Target, HTH cro/C1-type domain-containing protein: MAKMKIKIDNNIRRLRFDHNEMTQQALAKKVGASRQTINNVESGKYYPSLELAFLIAEALGSNIEEVFTHEKDKVEQ

Starting antibody Fv, with heavy (HC) and light (LC) chains each numbered sequentially: VH: QVQLVQSGAEVKKPGSSVKVSCKASGYTFTSDPMSWVRQAPGQGLEWIGGINPATGVANYNAKFQGRVTITVDKSTTTAYMELSSLRSEDTAVYFCARGKNVGDYSLWDVWGQGTTVTVSS VL: DIQMTQSPSSLSASVGDRVTITCKASQSIDDYLAWYQQKPGKAPKFLIYAASKLGSGVPDRFSGSGSGTDFTLTISSLQPEDFATYFCQQKFIGPYTFGQGTKLEIK

The two are predicted to dock like this:
Amino acid sequence: MAKMKIKIDNNIRRLRFDHNEMTQQALAKKVGASRQTINNVESGKYYPSLELAFLIAEALGSNIEEVFTHEKDKVEQ
Amino acid sequence: QVQLVQSGAEVKKPGSSVKVSCKASGYTFTSDPMSWVRQAPGQGLEWIGGINPATGVANYNAKFQGRVTITVDKSTTTAYMELSSLRSEDTAVYFCARGKNVGDYSLWDVWGQGTTVTVSS
Amino acid sequence: DIQMTQSPSSLSASVGDRVTITCKASQSIDDYLAWYQQKPGKAPKFLIYAASKLGSGVPDRFSGSGSGTDFTLTISSLQPEDFATYFCQQKFIGPYTFGQGTKLEIK
Repeated sequence: MAKMKIKIDNNIRRLRFDHNEMTQQALAKKVGASRQTINNVESGKYYPSLELAFLIAEALGSNIEEVFTHEKDKVEQ
Repeated sequence: QVQLVQSGAEVKKPGSSVKVSCKASGYTFTSDPMSWVRQAPGQGLEWIGGINPATGVANYNAKFQGRVTITVDKSTTTAYMELSSLRSEDTAVYFCARGKNVGDYSLWDVWGQGTTVTVSS
Repeated sequence: DIQMTQSPSSLSASVGDRVTITCKASQSIDDYLAWYQQKPGKAPKFLIYAASKLGSGVPDRFSGSGSGTDFTLTISSLQPEDFATYFCQQKFIGPYTFGQGTKLEIK
């Protein structure tokens, strides 16, 4: 069977700026995460848990689809 | 060489508006935020607001919300700050500064030369 | 808003002296603090970011330290060109606020 793979992009850097020019550390403090965790999510190094994704969206005054966008790619065998 | 060159001095009457320009050169204009700061005579520095040149989204110090508009023109790599309903306490030197991003830090390493705005009747 | 308080407001020192300027934040800003030098009639000149990291071309007699709420700018051997006003600024979250400045006068 073909594997479905979703590529998730994010707008965290832009939305941090739009939301009172918040640093990664300020966002991290607001959501109860480390700055390194926020940096890794923002840079695309790994995807956040669903809980962290919602906390990030709330901290940025945004809905989750404004923060995280996706595109489906089909992986061929 | 990175440069920010501002428009010339202005003398304004109370109740009018002023629009200061800041022409950027020597770097990719859309890559770094632009901030505006003012300094009243003999006083300290006060942040007015900033703008993301890529998106055109501006943020303002609440003190100025409703009287200030910060914009950019990407085609001329120029930022603008317009302050309306001028009062005598708006007399100051107005600076633009480029915020270079280094990790999570914003370095205001290049400043414009300043624009003196004098508000008097 | 995060308030930044500098001390002293002014000081006098001789060439070769070690001088220290302090900056206190009203709440933790971790290490998101910048220092600037400003001479009369000029724009501020960037000195230090991240509380302790020197900007490009800044002489190594300048150093910064601190984290949280208490920060220090030190000039290890004062030179005649260091006569200026020095400002700290928090860059943790907007509005970005400055200390009121410290005027350094050379005797």

All structures and binding outcomes here came from prediction, not measurement.

## Mutant 1: LC Lys91→Leu + LC Tyr96→Phe

In CDR-L3, LC Lys91 only grazed target Thr23, while LC Tyr96 lay against target Glu21 and hydrogen-bonded to its side chain and backbone. Predicted binding improved with the two changes, and this mutant became the parent.

LC Leu91 remained marginal to the interface. LC Phe96 still touched Glu21 but lost both hydrogen bonds, and HC Trp47 lost contact with that glutamate. The contacts did not explain the gain, and neither change was tested alone.

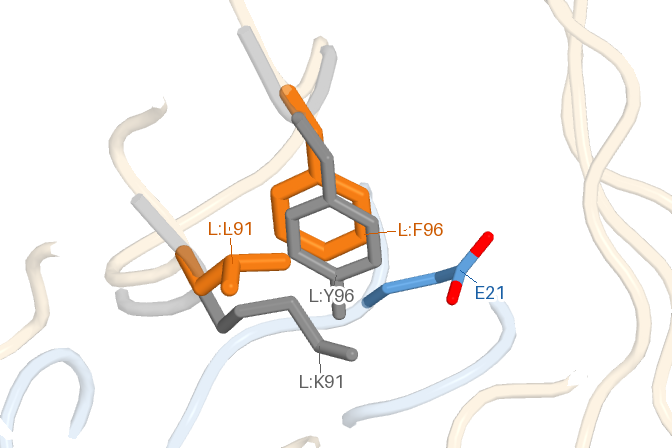
LC Lys91→Leu + LC Tyr96→Phe with target Glu21, showing old side chains in gray, new ones in orange and the target in blue. Only one of the repeated predictions is pictured each time, with dashes for its possible hydrogen bonds; the text counts only contacts that most of the models share.

## Mutant 2: LC Tyr32→Val

The CDR-L1 tyrosine rested against target Thr23 and Gln25. Valine greatly reduced predicted binding, and the parent was kept. No reliable complex was modelled, but a short, branched side chain probably could not cover the surface that the ring had.

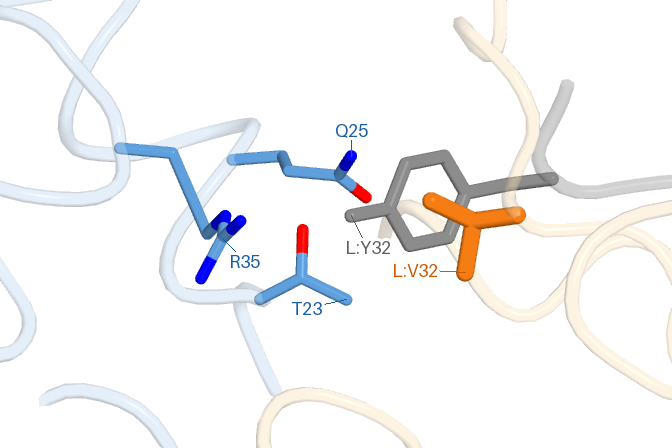
LC Tyr32→Val with target Thr23, Gln25 and Arg35.

## Mutant 3: LC Phe92→Trp

LC Phe92, in CDR-L3, hydrogen-bonded through its backbone to target Thr23 and leaned on the helical residues Gln25 and Ala26. Tryptophan was computed to be highly unfavorable and was dropped. The binder could not be placed with confidence; the larger ring may have fitted poorly beside the helix.

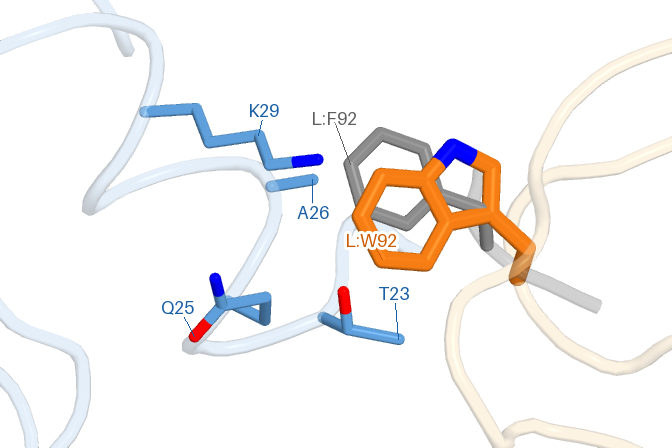
LC Phe92→Trp with target Thr23, Gln25, Ala26 and Lys29.

## Mutant 4: HC Asn52→Met + LC Ile93→Val

HC Asn52 in CDR-H2 touched target Phe17, and LC Ile93 in CDR-L3 touched Asn20 and Met22 of the target loop. Together the changes reduced predicted binding, so neither was retained.

Both new residues kept the same partners. The smaller valine may have filled its site less well, but this pair could not show how much either change contributed.

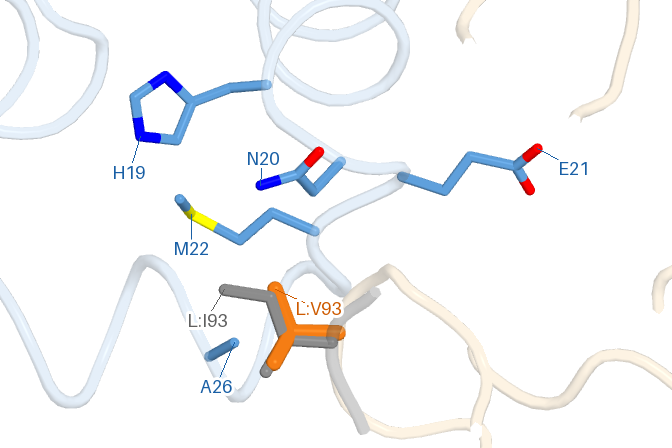
LC Ile93→Val with target His19, Asn20, Glu21, Met22 and Ala26.

## Mutant 5: LC Gly94→Leu

This CDR-L3 glycine shared a main-chain hydrogen bond with target Asn20. With leucine, predicted binding fell sharply, and the parent stayed.

There was no dependable model of the new contacts. Glycine allows close backbone approach and unusual turns, so leucine may have crowded the target loop or distorted CDR-L3.

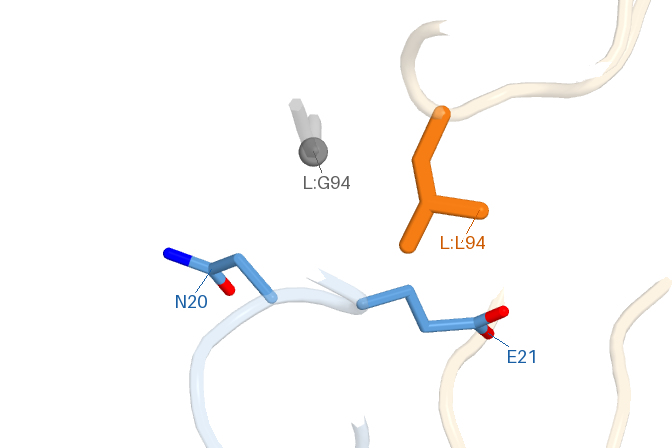
LC Gly94→Leu with target Asn20 and Glu21.

## Mutant 6: HC Asn59→Tyr

In CDR-H2, HC Asn59 hydrogen-bonded to the backbone of target Phe17 and touched Glu21. The change was computed to be unfavorable and was set aside.

Tyrosine contacted target Asn20 and Glu21 and hydrogen-bonded to the latter. However, the bond to Phe17 disappeared, as did the contact between LC Ile93 and Asn20. The new interactions apparently did not repay those losses.

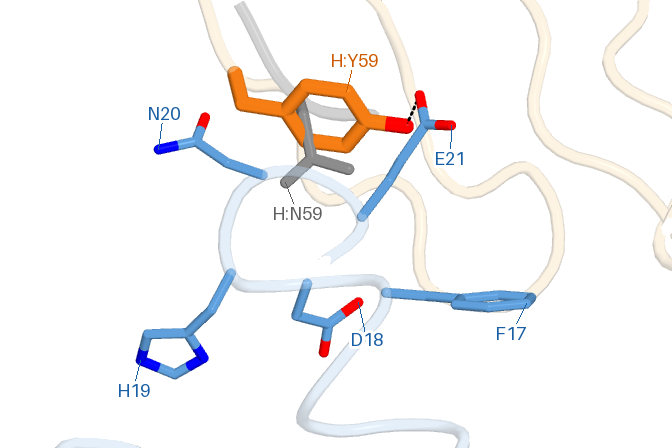
HC Asn59→Tyr with target Phe17 through Glu21.

## Mutant 7: LC Tyr32→Arg

Arginine replaced the ring lying on target Thr23 and Gln25. Predicted binding was much reduced, leaving the parent in place. The mutant yielded no trustworthy complex. Arginine has ample reach, which suggested that length could not substitute for a rigid, uncharged aromatic face.

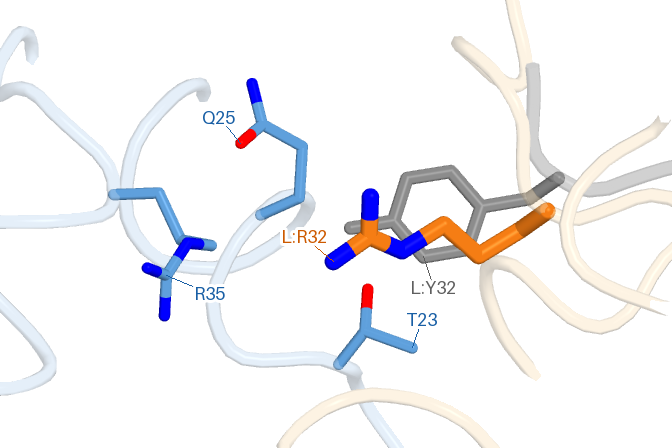
LC Tyr32→Arg with target Thr23, Gln25 and Arg35.

## Mutant 8: LC Tyr32→Leu

The same tyrosine, in contact with target Thr23 and Gln25, was changed to leucine. This was computed to be strongly unfavorable and was not carried forward.

The binding geometry was again uncertain. Taken with valine and arginine, the result implied that the site depended on tyrosine's flat ring, its hydroxyl or both, beyond simple hydrophobicity.

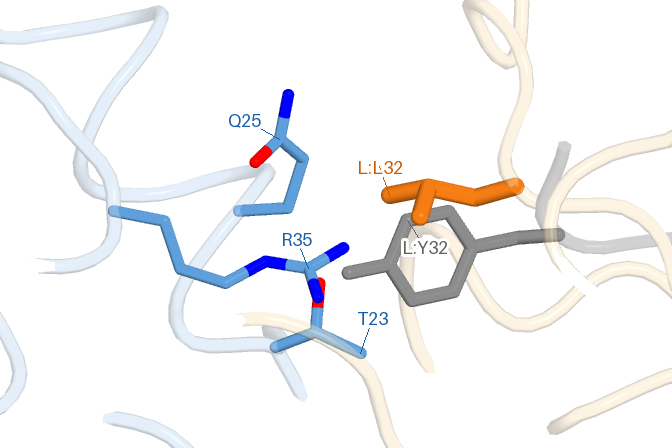
LC Tyr32→Leu with target Thr23, Gln25 and Arg35.

## Mutant 9: LC Phe92→Arg

The parent's phenylalanine met target Gln25 and Ala26, with its backbone bonded to Thr23. A large reduction in predicted binding followed the change, and it was discarded.

No convincing arrangement of the complex emerged. A positive charge may have been poorly suited to the small nonpolar surface of target Ala26, with Lys29 nearby.

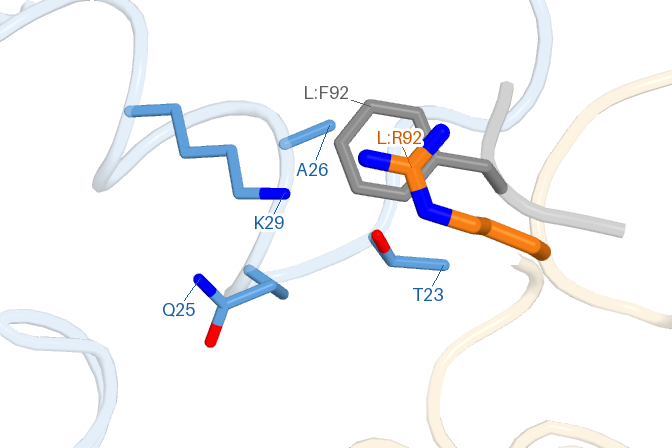
LC Phe92→Arg with target Thr23, Gln25, Ala26 and Lys29.

## Mutant 10: HC Val57→Arg

HC Val57, in CDR-H2, sat against Asp18 on a target helix. Arginine improved predicted binding and was carried into the new parent.

It kept the contact and added a salt bridge to Asp18, while HC Asn59 gained a hydrogen bond to target Glu21. Giving the acidic side chain a positive partner in place of a nonpolar one was the likely benefit.

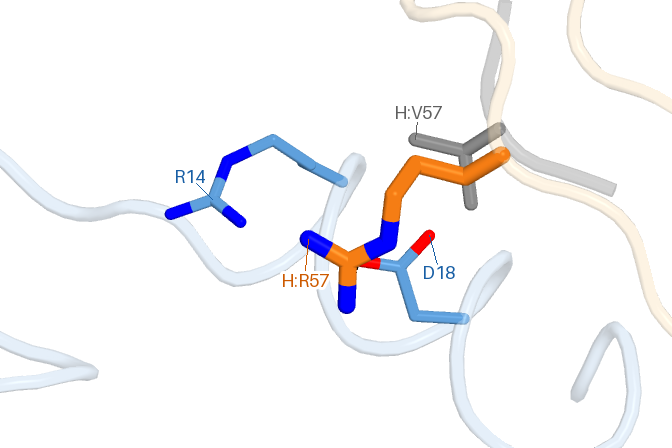
HC Val57→Arg with target Arg14 and Asp18.

## Mutant 11: LC Ile93→Val

In this parent, LC Ile93 reached target Asn20, Met22 and Ala26. On its own, valine was computed to be unfavorable, so isoleucine stayed.

Valine held the first two contacts but lost Ala26, and HC Asn59 lost its hydrogen bond to target Glu21. Isoleucine's extra carbon seemed to help fill the space between loop and helix. The same shortening could have contributed to the result for mutant 4.

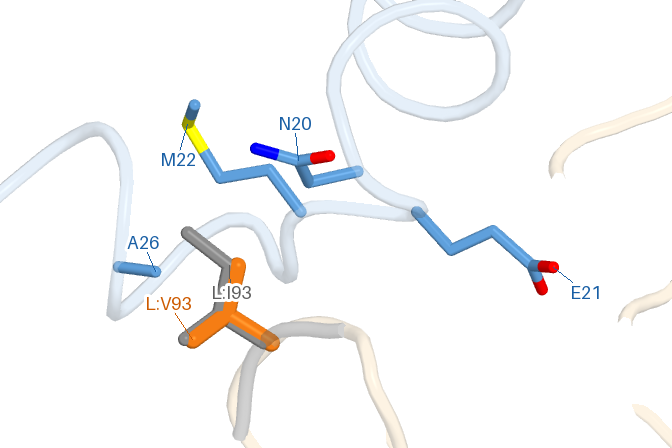
LC Ile93→Val with target Asn20, Glu21, Met22 and Ala26.

## Mutant 12: LC Phe92→Leu

Leucine replaced the phenylalanine that lay on target Gln25 and Ala26 and bonded through its backbone to Thr23. The change was computed to be favorable, and the mutant became the parent.

All of those contacts persisted, so they offered no direct explanation. Given the tryptophan and arginine results, a compact nonpolar side chain may simply have fitted the helix more comfortably.

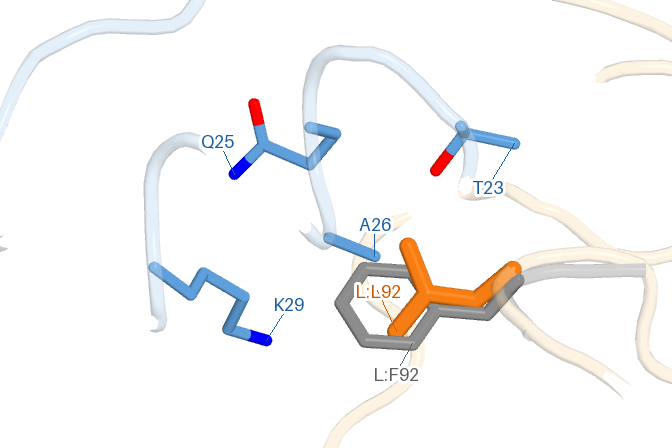
LC Phe92→Leu with target Thr23, Gln25, Ala26 and Lys29.

## Mutant 13: LC Leu92→Trp

LC Leu92 made the backbone hydrogen bonds to target Thr23 and touched Gln25 and Ala26. Predicted binding was greatly reduced by tryptophan, and leucine was retained.

The indole touched Gln25 and Ala26 and extended to target Lys29, but both bonds to Thr23 were gone. LC Asp30 no longer packed against Gln25, LC Ile93 lost Ala26, and HC Asn59 lost its bond to target Glu21. HC Arg57 also came near the like charge of target Arg14. The bulky ring probably displaced the CDR-L3 backbone and shifted the wider interface.

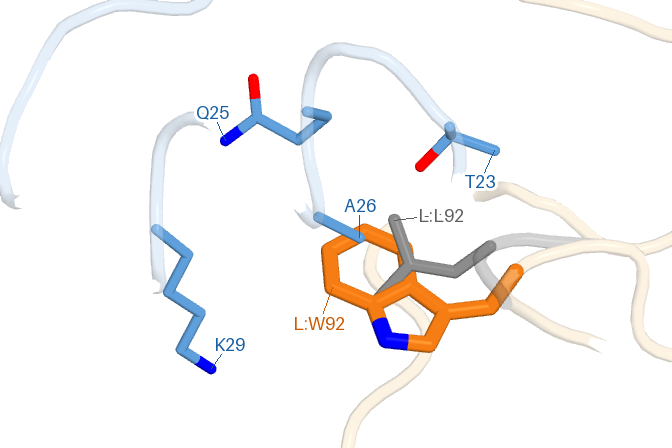
LC Leu92→Trp with target Thr23, Gln25, Ala26 and Lys29.

## Mutant 14: HC Pro33→Leu + LC Leu92→Trp

HC Pro33 in CDR-H1 rested on target Phe17, while LC Leu92 engaged target Thr23, Gln25 and Ala26. The pair was computed to be highly unfavorable, and the parent stood.

HC Leu33 kept the Phe17 contact. LC Trp92 again reached target Lys29 and lost the Thr23 bonds, with the same packing losses at LC Asp30 and Ile93. HC Arg57 moved against target Phe17 and the positively charged Arg14, which HC Thr55 no longer touched. Tryptophan alone had caused a large predicted loss, so the effect of HC Leu33 remained unresolved.

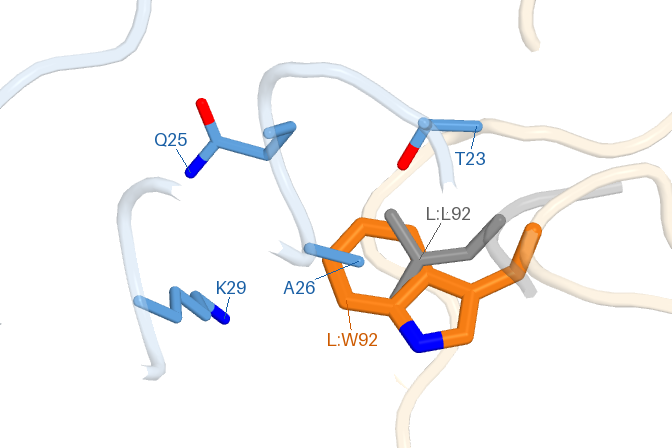
LC Leu92→Trp with target Thr23, Gln25, Ala26 and Lys29.

## Mutant 15: HC Ile51→Phe

HC Ile51, in CDR-H2, made only glancing contact with target Phe17. Phenylalanine reduced predicted binding and was not kept.

The ring itself hardly met the target. HC Trp47 gained contact with target Glu21 and HC Arg57 with Phe17, but Arg57 also approached target Arg14, and HC Asn59 lost its bond to Glu21. The added bulk may have acted indirectly by reshaping CDR-H2.

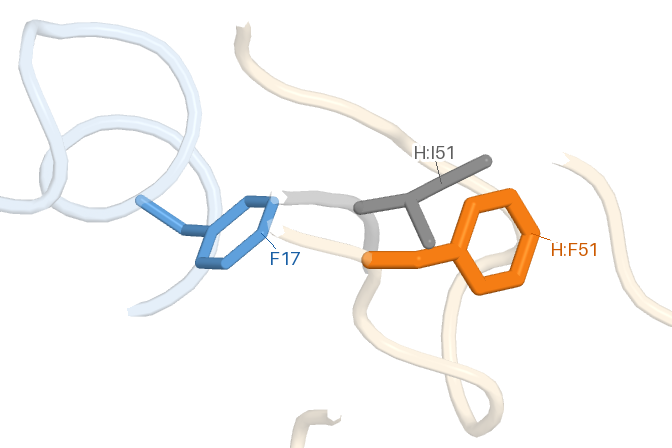
HC Ile51→Phe with target Phe17.

## Final design

Mutant 12 ranked highest, with predicted binding greatly improved over the start and a confidently modelled interface. It carried HC Val57→Arg + LC Lys91→Leu + LC Phe92→Leu + LC Tyr96→Phe.

Sequence: VH: QVQLVQSGAEVKKPGSSVKVSCKASGYTFTSDPMSWVRQAPGQGLEWIGGINPATGRANYNAKFQGRVTITVDKSTTTAYMELSSLRSEDTAVYFCARGKNVGDYSLWDVWGQGTTVTVSS VL: DIQMTQSPSSLSASVGDRVTITCKASQSIDDYLAWYQQKPGKAPKFLIYAASKLGSGVPDRFSGSGSGTDFTLTISSLQPEDFATYFCQQLLIGPFTFGQGTKLEIK

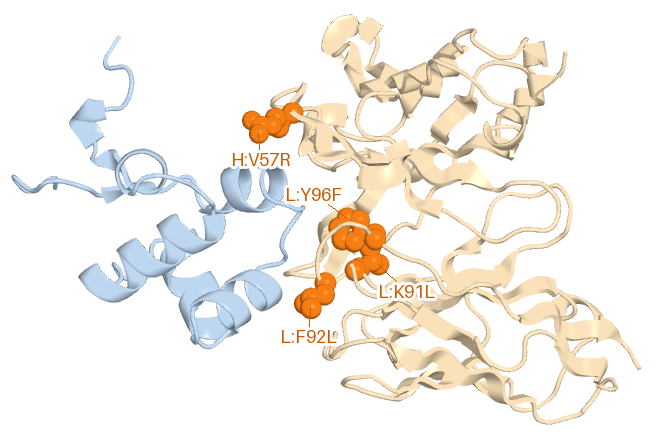
The final complex, with the target in pale blue, the binder in pale orange and side chains that differ from the start as orange spheres.

## What the predictions favored

The predictions favored a close fit of CDR-L3 along target Asn20 to Ala26, held by backbone hydrogen bonds from LC positions 92 and 94. Of the residues tried, that meant a compact, nonpolar leucine at LC 92, isoleucine at 93 and glycine at 94, with LC Tyr32 covering target Thr23 and Gln25. Nonpolar LC Leu91 and Phe96 were supported only as a pair.

On the heavy chain, the models preferred a small polar residue, Asn59, bonded to the backbone of target Phe17, and a positive Arg57 beside target Asp18, although the final model showed that pair touching without the salt bridge. HC Pro33 and Asn52 rested on Phe17. HC Asp104 bonded to the backbone of target Gln24 and Gln25, and LC Asp30 paired with target Lys29, but neither aspartate was varied.

The changes to avoid most, by predicted binding, were tryptophan or arginine at LC 92, leucine at LC 94, and valine, leucine or arginine in place of LC Tyr32. Shortening LC Ile93 or putting an aromatic ring at HC 51 or 59 was also computed to be unfavorable, though less severely.